The target is a bacterial OsmC-like protein: MGKFSNIGDEPAGLLGTDTGMSPTEYIMQALAGCYTATLTMMAAEKGIDLDGIELDLNFDIDLNGFLGLNSTVRKGAKSIRVDVHLTSKTASREELEALVSEMKNTSPIHDTLANPVEMITRLV

The starting binder is a nanobody, numbered sequentially along its chain: EVQLVESGGGVVQPGGSLRLSCVASRINIRYSFMAWYRQTPGNQRDWLATISNNGQIVYADSVKGRFTVSRDNAKNTVYLQMNSLRPEDTALYYCRDEQRYYWGQGTLVTVSS

Backbone model:
Amino acid sequence: MGKFSNIGDEPAGLLGTDTGMSPTEYIMQALAGCYTATLTMMAAEKGIDLDGIELDLNFDIDLNGFLGLNSTVRKGAKSIRVDVHLTSKTASREELEALVSEMKNTSPIHDTLANPVEMITRLV
Amino acid sequence: EVQLVESGGGVVQPGGSLRLSCVASRINIRYSFMAWYRQTPGNQRDWLATISNNGQIVYADSVKGRFTVSRDNAKNTVYLQMNSLRPEDTALYYCRDEQRYYWGQGTLVTVSS
């Protein structure tokens, strides 16, 4: 379980270069970064002033699959939950909800994680 | 460099208890899956238990009911509480980051009468 915070359009501090982050942390940071960039771009296009974006992400894995203890349980995450907290002095709640909804339809990382992706791996 | 440092090993009589600690440095274990293993001379390391980032715990059958894993993310530490110890529990005990594959140096537990 983790929280990722960004303010404005600055790079997220959570994507630091010397963290020794786990693979799941990299996935969560990629999703958080994409969501933040998408929200920022879309808010600008709509003339919505965002004062803050805060994301709370949860990557839910079952160790029985991850560790290979039960072959019927998938190795990867069962779900990824994201709580989006937006701060704005001028936008209504309806505007912010619409922004979040449209963000999910626009984010390429959301689409990549939410749908099957063909994986091609070879030794070179 | 990332380090995992185990401590708390020692000599104990059968039926006794020990609590092992594994302190991590230069990584934040908050999002890590952390595990305990043990090794006797001439054998490969045996998996004992793993605790996920969300607190799910799975145990090997050989230690289930006697060993308990916990974590304290504020101290960047994972614990192994070992109860009802037996001579066959004598081993070098290691913690491991299951996603990054870092090992500690180990701490020796000797159970003898």

The structures and binding effects described here, however plausible, are computed rather than measured.

Problem: In the starting binder, the first incumbent, Glu98 grazes target Phe66 and Leu67, while Arg100 contacts target Gly20 to Ser22 and salt-bridges Glu25. What happens to affinity with E98L and R100K?

Solution: Predicted affinity holds steady, and the incumbent stays. Leu98 only brushes target Leu67. Lys100 keeps the salt bridge and a hydrogen bond to the Gly20 backbone, as suits another long, positive side chain.

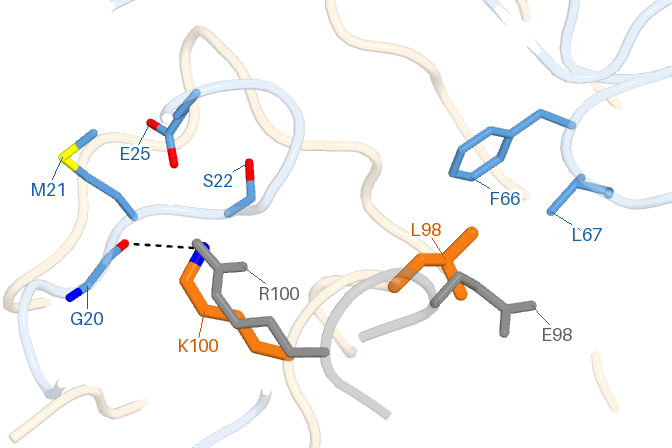
R100K and E98L near target Glu25 and Leu67, with old side chains gray, new ones orange and target residues blue. Throughout, dashed lines are the polar contacts of just the one model drawn; the text follows the consensus of the predictions, so the two can differ.

Problem: Binder Ser52 rests against target Leu63, and binder Gln99 against target Ser22 and Pro23. Do S52D and Q99L weaken or strengthen the grip?

Solution: They weaken the predicted grip. No reliable binding arrangement emerges, though a charge beside the greasy Leu63 may be costly.

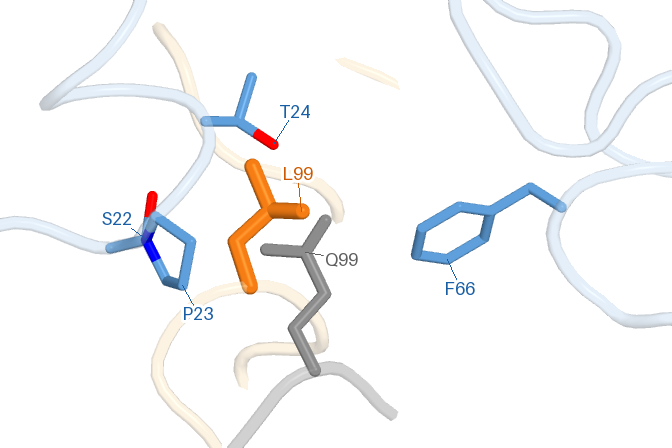
Q99L with target Ser22, Pro23, Thr24 and Phe66.

Problem: Binder Glu98 skims target Phe66 and Leu67, and binder Gln99 meets target Ser22 and Pro23. Are E98I and Q99F likely to make the binder stickier?

Solution: No, it is predicted to be less sticky. Both new side chains reach target Phe66, but binder Arg100 loses target Ser22 and its salt bridge, suggesting the loop sits less well.

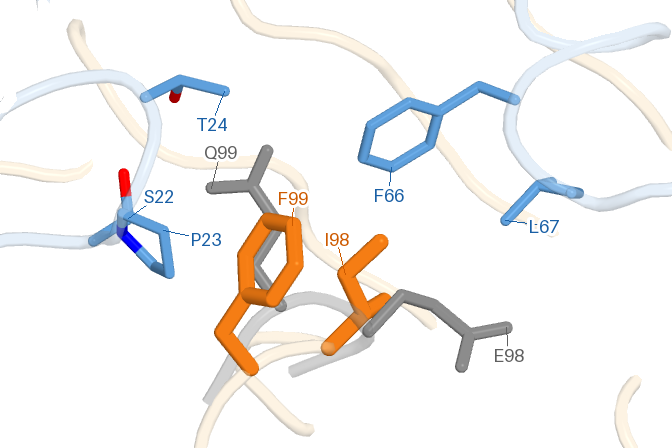
Q99F and E98I with target Pro23, Phe66 and Leu67.

Problem: Binder Arg26 grazes target Thr19, and binder Arg100 bonds to target Gly20 and Glu25. How does affinity respond to R26D and R100L?

Solution: Computed affinity is about the same. Asp26 stays peripheral, while Leu100 trades the polar bonds for packing against target Ser22 and Pro23, which may compensate.

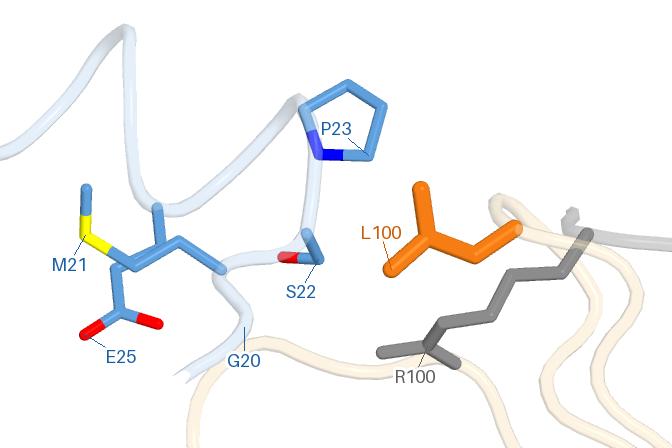
R100L with target Ser22, Pro23 and Glu25.

Problem: Binder Arg26 skims target Thr19, and binder Phe33 lies against target Ile61, Leu63 and Phe66. Do R26W and F33L loosen or tighten the grip?

Solution: Neither, the modelled grip is essentially unchanged. Trp26 just reaches target Asp18. Leu33 retains target Leu63 and Phe66, so a smaller hydrophobic group apparently serves.

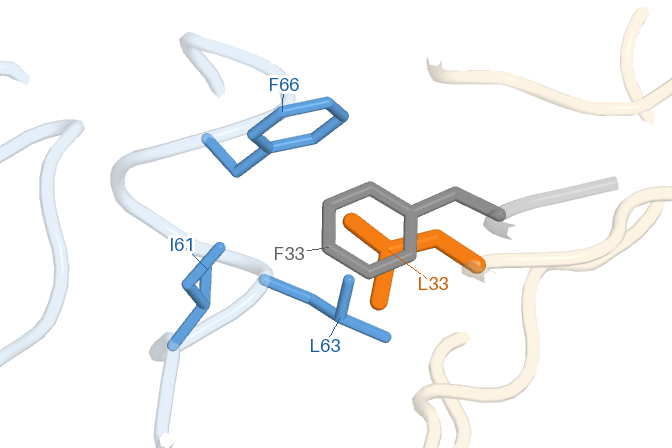
F33L with target Ile61, Leu63 and Phe66.

Problem: Binder Ile51 hardly contacts target Leu63, whereas binder Gln56 hydrogen-bonds to target Asp62 and the Leu63 backbone. Should I51Y and Q56F make the binder stickier?

Solution: No, it is predicted to be far less sticky, with no dependable placement. Phenylalanine cannot make glutamine's hydrogen bonds, which may contribute.

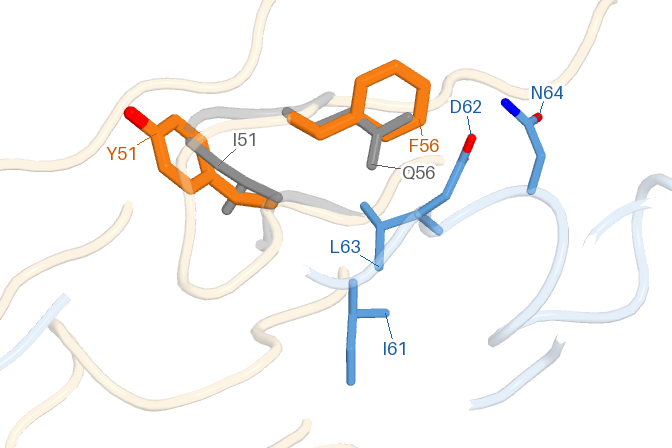
Q56F and I51Y laid onto the incumbent's pose, near target Asp62 and Leu63.

Problem: Binder Arg30 touches target Gly2 and bonds to the Met1 backbone, and binder Arg100 pairs with target Glu25. What happens to affinity with R30Y and R100K?

Solution: Predicted affinity holds steady. Tyr30 hydrogen-bonds to target Asp56 instead, perhaps an even trade, and Lys100 preserves arginine's contacts.

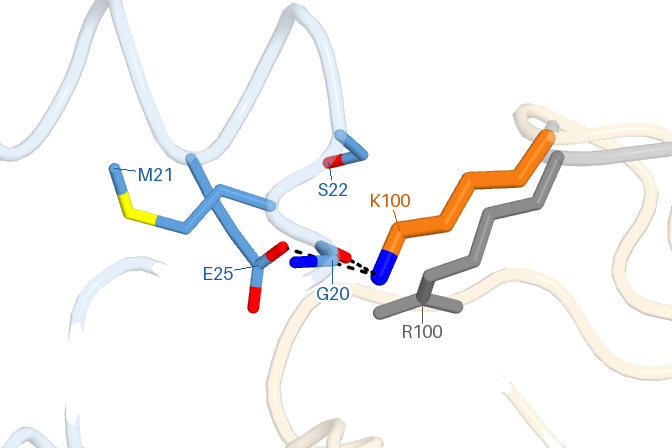
R100K with target Gly20, Met21, Ser22 and Glu25.

Problem: Binder Asn53 brushes target Met1 and Phe59, and binder Arg100 bonds to target Gly20 and Glu25. Do N53I and R100V weaken or strengthen the grip?

Solution: They weaken the computed grip. Ile53 packs against target Thr24, Met28 and Phe59, but Val100 keeps only target Ser22, and binder Asn54 loses hydrogen bonds to target Asn58 and Phe59. The polar losses probably outweigh the added packing.

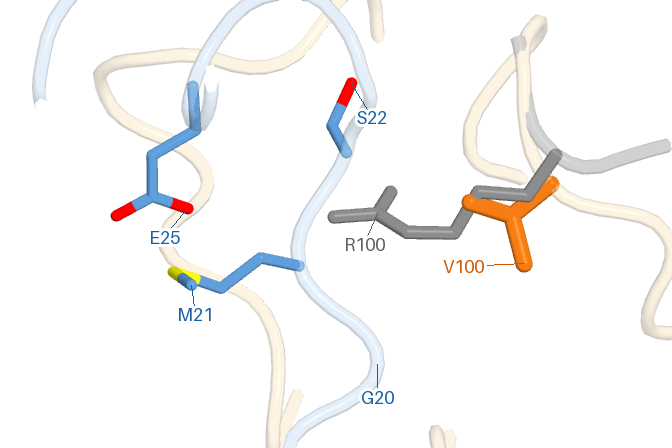
R100V with target Gly20, Ser22 and Glu25.

Problem: Binder Tyr31 contacts target Gly2 and Glu25, and binder Ser52 contacts target Leu63. Are Y31F and S52F likely to add stickiness?

Solution: No, predicted binding is much weaker. The binder's position is uncertain, but a ring may not fit where serine sits.

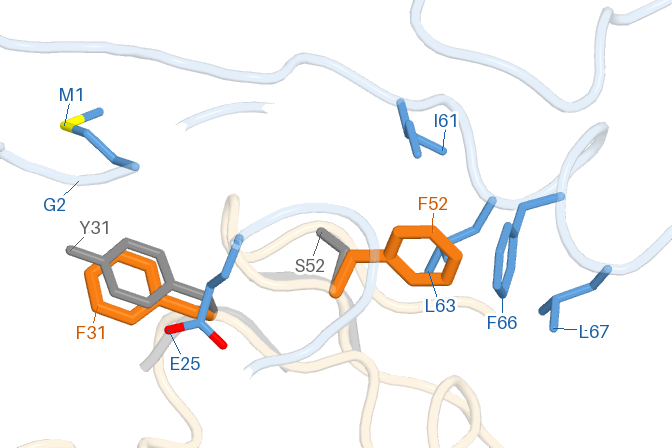
Y31F and S52F laid onto the incumbent's pose, near target Glu25 and Leu63.

Problem: Binder Phe33 and Ser52 share target Leu63, with the ring also meeting target Ile61 and Phe66. What do F33Y and S52W do to affinity?

Solution: Predicted affinity falls sharply, and no trustworthy complex results. Tryptophan's bulk or a buried tyrosine hydroxyl could be responsible.

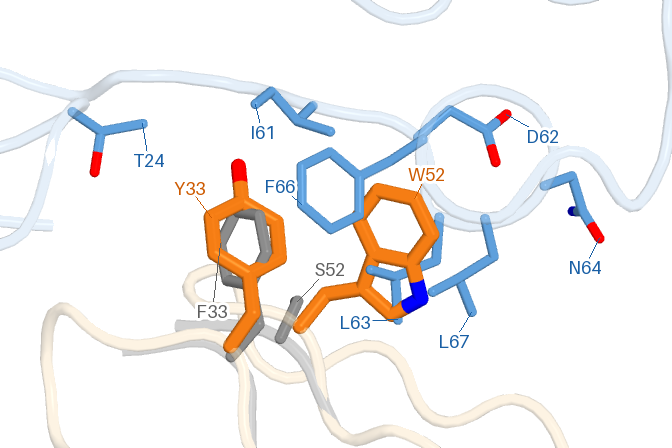
F33Y and S52W overlaid on the incumbent's pose, near target Ile61, Leu63 and Phe66.

Problem: Binder Ser52 touches target Leu63, and binder Gln56 bonds to target Asp62 and Leu63. Do S52Y and Q56L loosen or tighten the grip?

Solution: They greatly loosen the modelled grip, leaving the pose unresolved. Crowding and lost hydrogen bonds are both plausible causes.

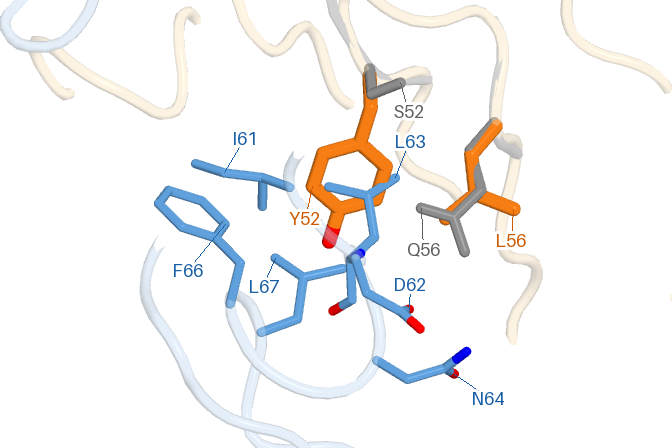
Q56L and S52Y overlaid on the incumbent's pose, near target Asp62 and Leu63.

Problem: Binder Thr50 presses on target Leu63 and Leu67, and binder Arg100 bonds to target Gly20 and Glu25. Are T50A and R100K likely to make the binder stickier?

Solution: Yes, it is predicted to be stickier, and this variant becomes the incumbent. Ala50 only skims the leucines, while binder Trp47 and Glu98 gain packing on target Leu67, and binder Phe33 on target Thr24. Lys100 bonds to the target's Met21 backbone, without the salt bridge. The smaller alanine may let its neighbours settle closer, though neither change is tested alone.

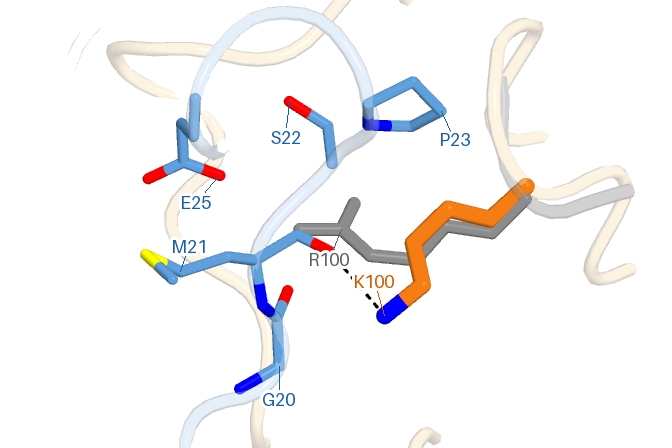
R100K with target Gly20, Met21, Ser22 and Glu25.

Problem: In the new incumbent, Ser52 meets target Leu63, and binder Asn54 hydrogen-bonds to target Asn58 and Asp60. What happens to affinity with S52F and N54H?

Solution: Computed affinity drops steeply. With no reliable structure, crowding at 52 and disrupted bonds at 54 remain guesses.

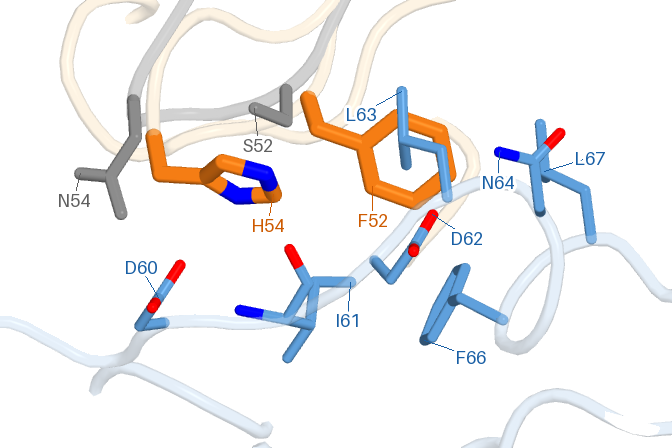
N54H and S52F laid onto the incumbent's pose, near target Asp60 and Leu63.

Problem: Binder Tyr31 lies against target Gly2 and Glu25, and binder Glu98 against target Leu67. Do Y31H and E98L weaken or strengthen the grip?

Solution: They strengthen the predicted grip, and both join the incumbent. His31 contacts target Glu25 and Met28, Leu98 covers target Phe66 and Leu67, and binder Gln99 also gains Phe66. Leucine plausibly suits this oily patch better than a charge does. Yet E98L brings no gain in the first variant, so His31 or Ala50 may matter too.

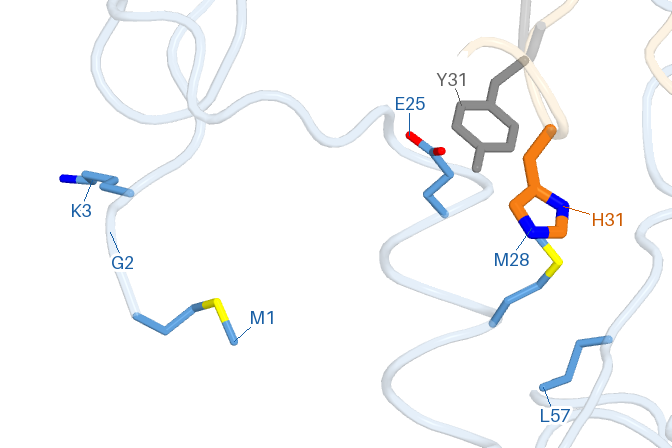
Y31H with target Gly2, Glu25 and Met28.

Problem: Binder Leu98 and Gln99 both touch target Phe66, and the glutamine now hydrogen-bonds to target Thr24. Should L98E and Q99F make the binder stickier?

Solution: No, it is predicted to be far less sticky and cannot be placed with confidence. Returning a charge to the oily patch while removing the Thr24 bonds probably hurts.

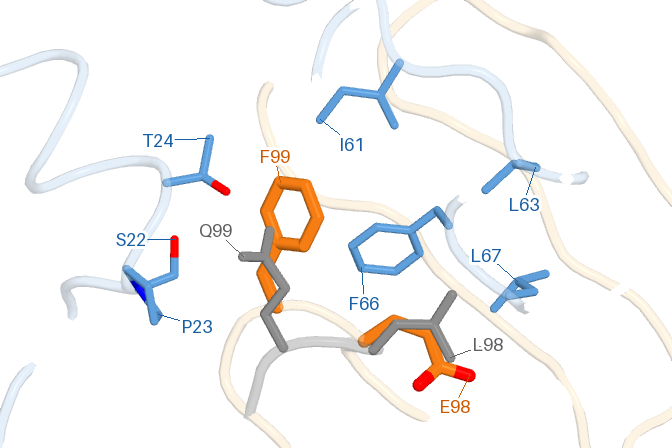
Q99F and L98E with target Thr24, Phe66 and Leu67.

Problem: Binder Leu98 covers target Phe66 and Leu67, and binder Gln99 bonds to the side chain and backbone of target Thr24. How does affinity respond to L98F and Q99L?

Solution: Predicted affinity falls a long way. Phe98 keeps both partners, and Leu99 touches target Pro23, Thr24 and Phe66 without hydrogen bonding. Binder His31 also loses target Met28. Packing seems a poor substitute for glutamine's bonds.

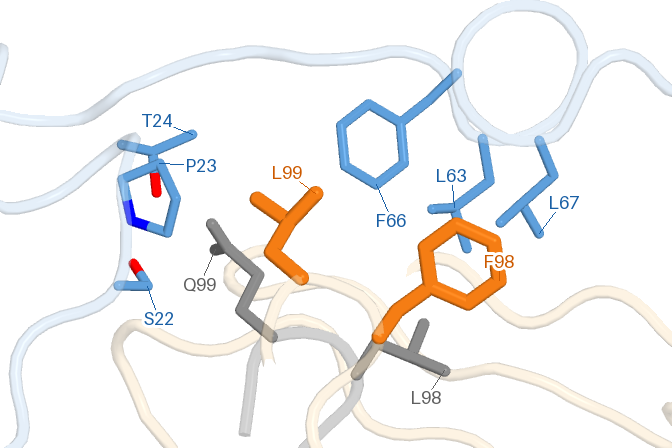
Q99L and L98F with target Pro23, Thr24, Phe66 and Leu67.

Problem: Binder Phe33 sits against target Thr24, Ile61 and Phe66, and binder Ser52 against target Leu63. Do F33T and S52R loosen or tighten the grip?

Solution: They loosen the expected grip severely, and the contacts cannot be trusted. Threonine may leave a gap, while arginine brings bulk and charge to a hydrophobic surface.

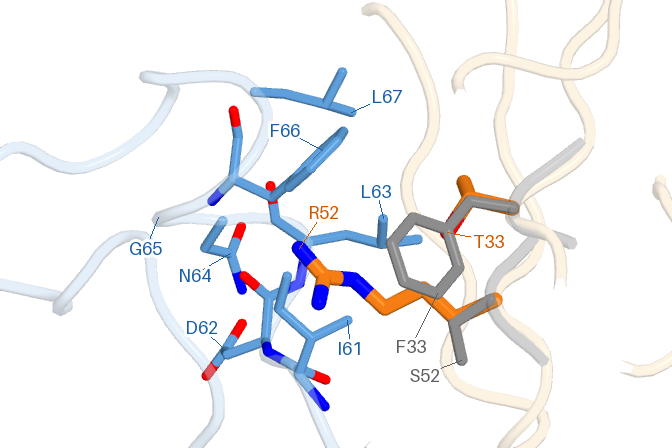
F33T and S52R overlaid on the incumbent's pose, near target Ile61, Leu63 and Phe66.

Problem: Binder Phe33 contacts target Thr24, Ile61 and Phe66, and binder Asn53 bonds to the target's Phe59 backbone. Are F33W and N53L likely to add stickiness?

Solution: No, predicted binding is far weaker, with no clear docking position. Tryptophan may be too large, and leucine cannot supply the side-chain hydrogen bond.

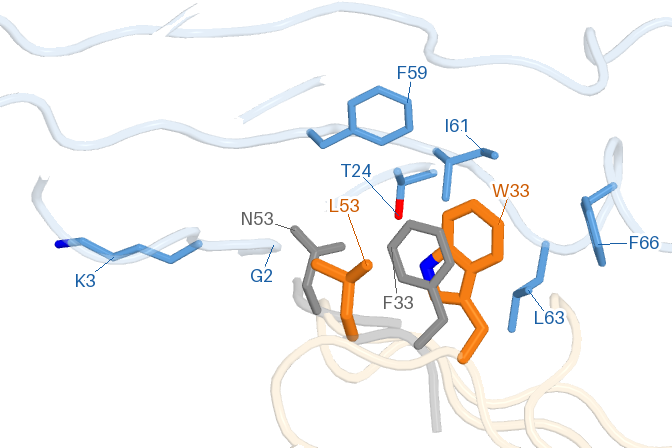
F33W and N53L with target Thr24, Phe59, Ile61 and Phe66.

The best design overall carries Y31H, T50A, E98L and R100K: EVQLVESGGGVVQPGGSLRLSCVASRINIRHSFMAWYRQTPGNQRDWLAAISNNGQIVYADSVKGRFTVSRDNAKNTVYLQMNSLRPEDTALYYCRDLQKYYWGQGTLVTVSS

It is predicted to bind far better than the starting nanobody, with moderate confidence in the modelled interface.

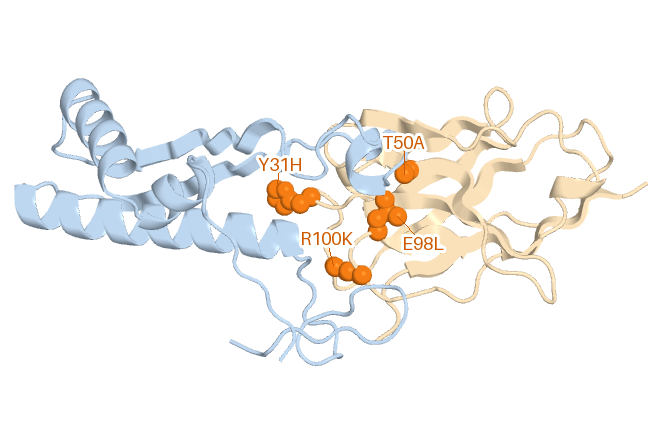
The final complex, with the target pale blue, the binder pale orange and the changed side chains as orange spheres.

The predictions favor a binder that covers the target's hydrophobic Ile61, Leu63, Phe66, Leu67 and Leu69 with nonpolar side chains, here binder Phe33, Trp47, Val58 and Leu98, while keeping positions 50 and 52 small. Around that patch they favor hydrogen-bonding amides: binder Asn53, Asn54 and Gln56 along target Asn58 to Leu63, and binder Gln99 at target Thr24. Histidine at binder position 31 fits beside target Glu25 and Met28, and lysine serves at 100, where a salt bridge appears dispensable. They disfavor bulk or charge at 52 and hydrophobic replacements at 53, 56 and 99, although each of these lessons rests on changes made in pairs.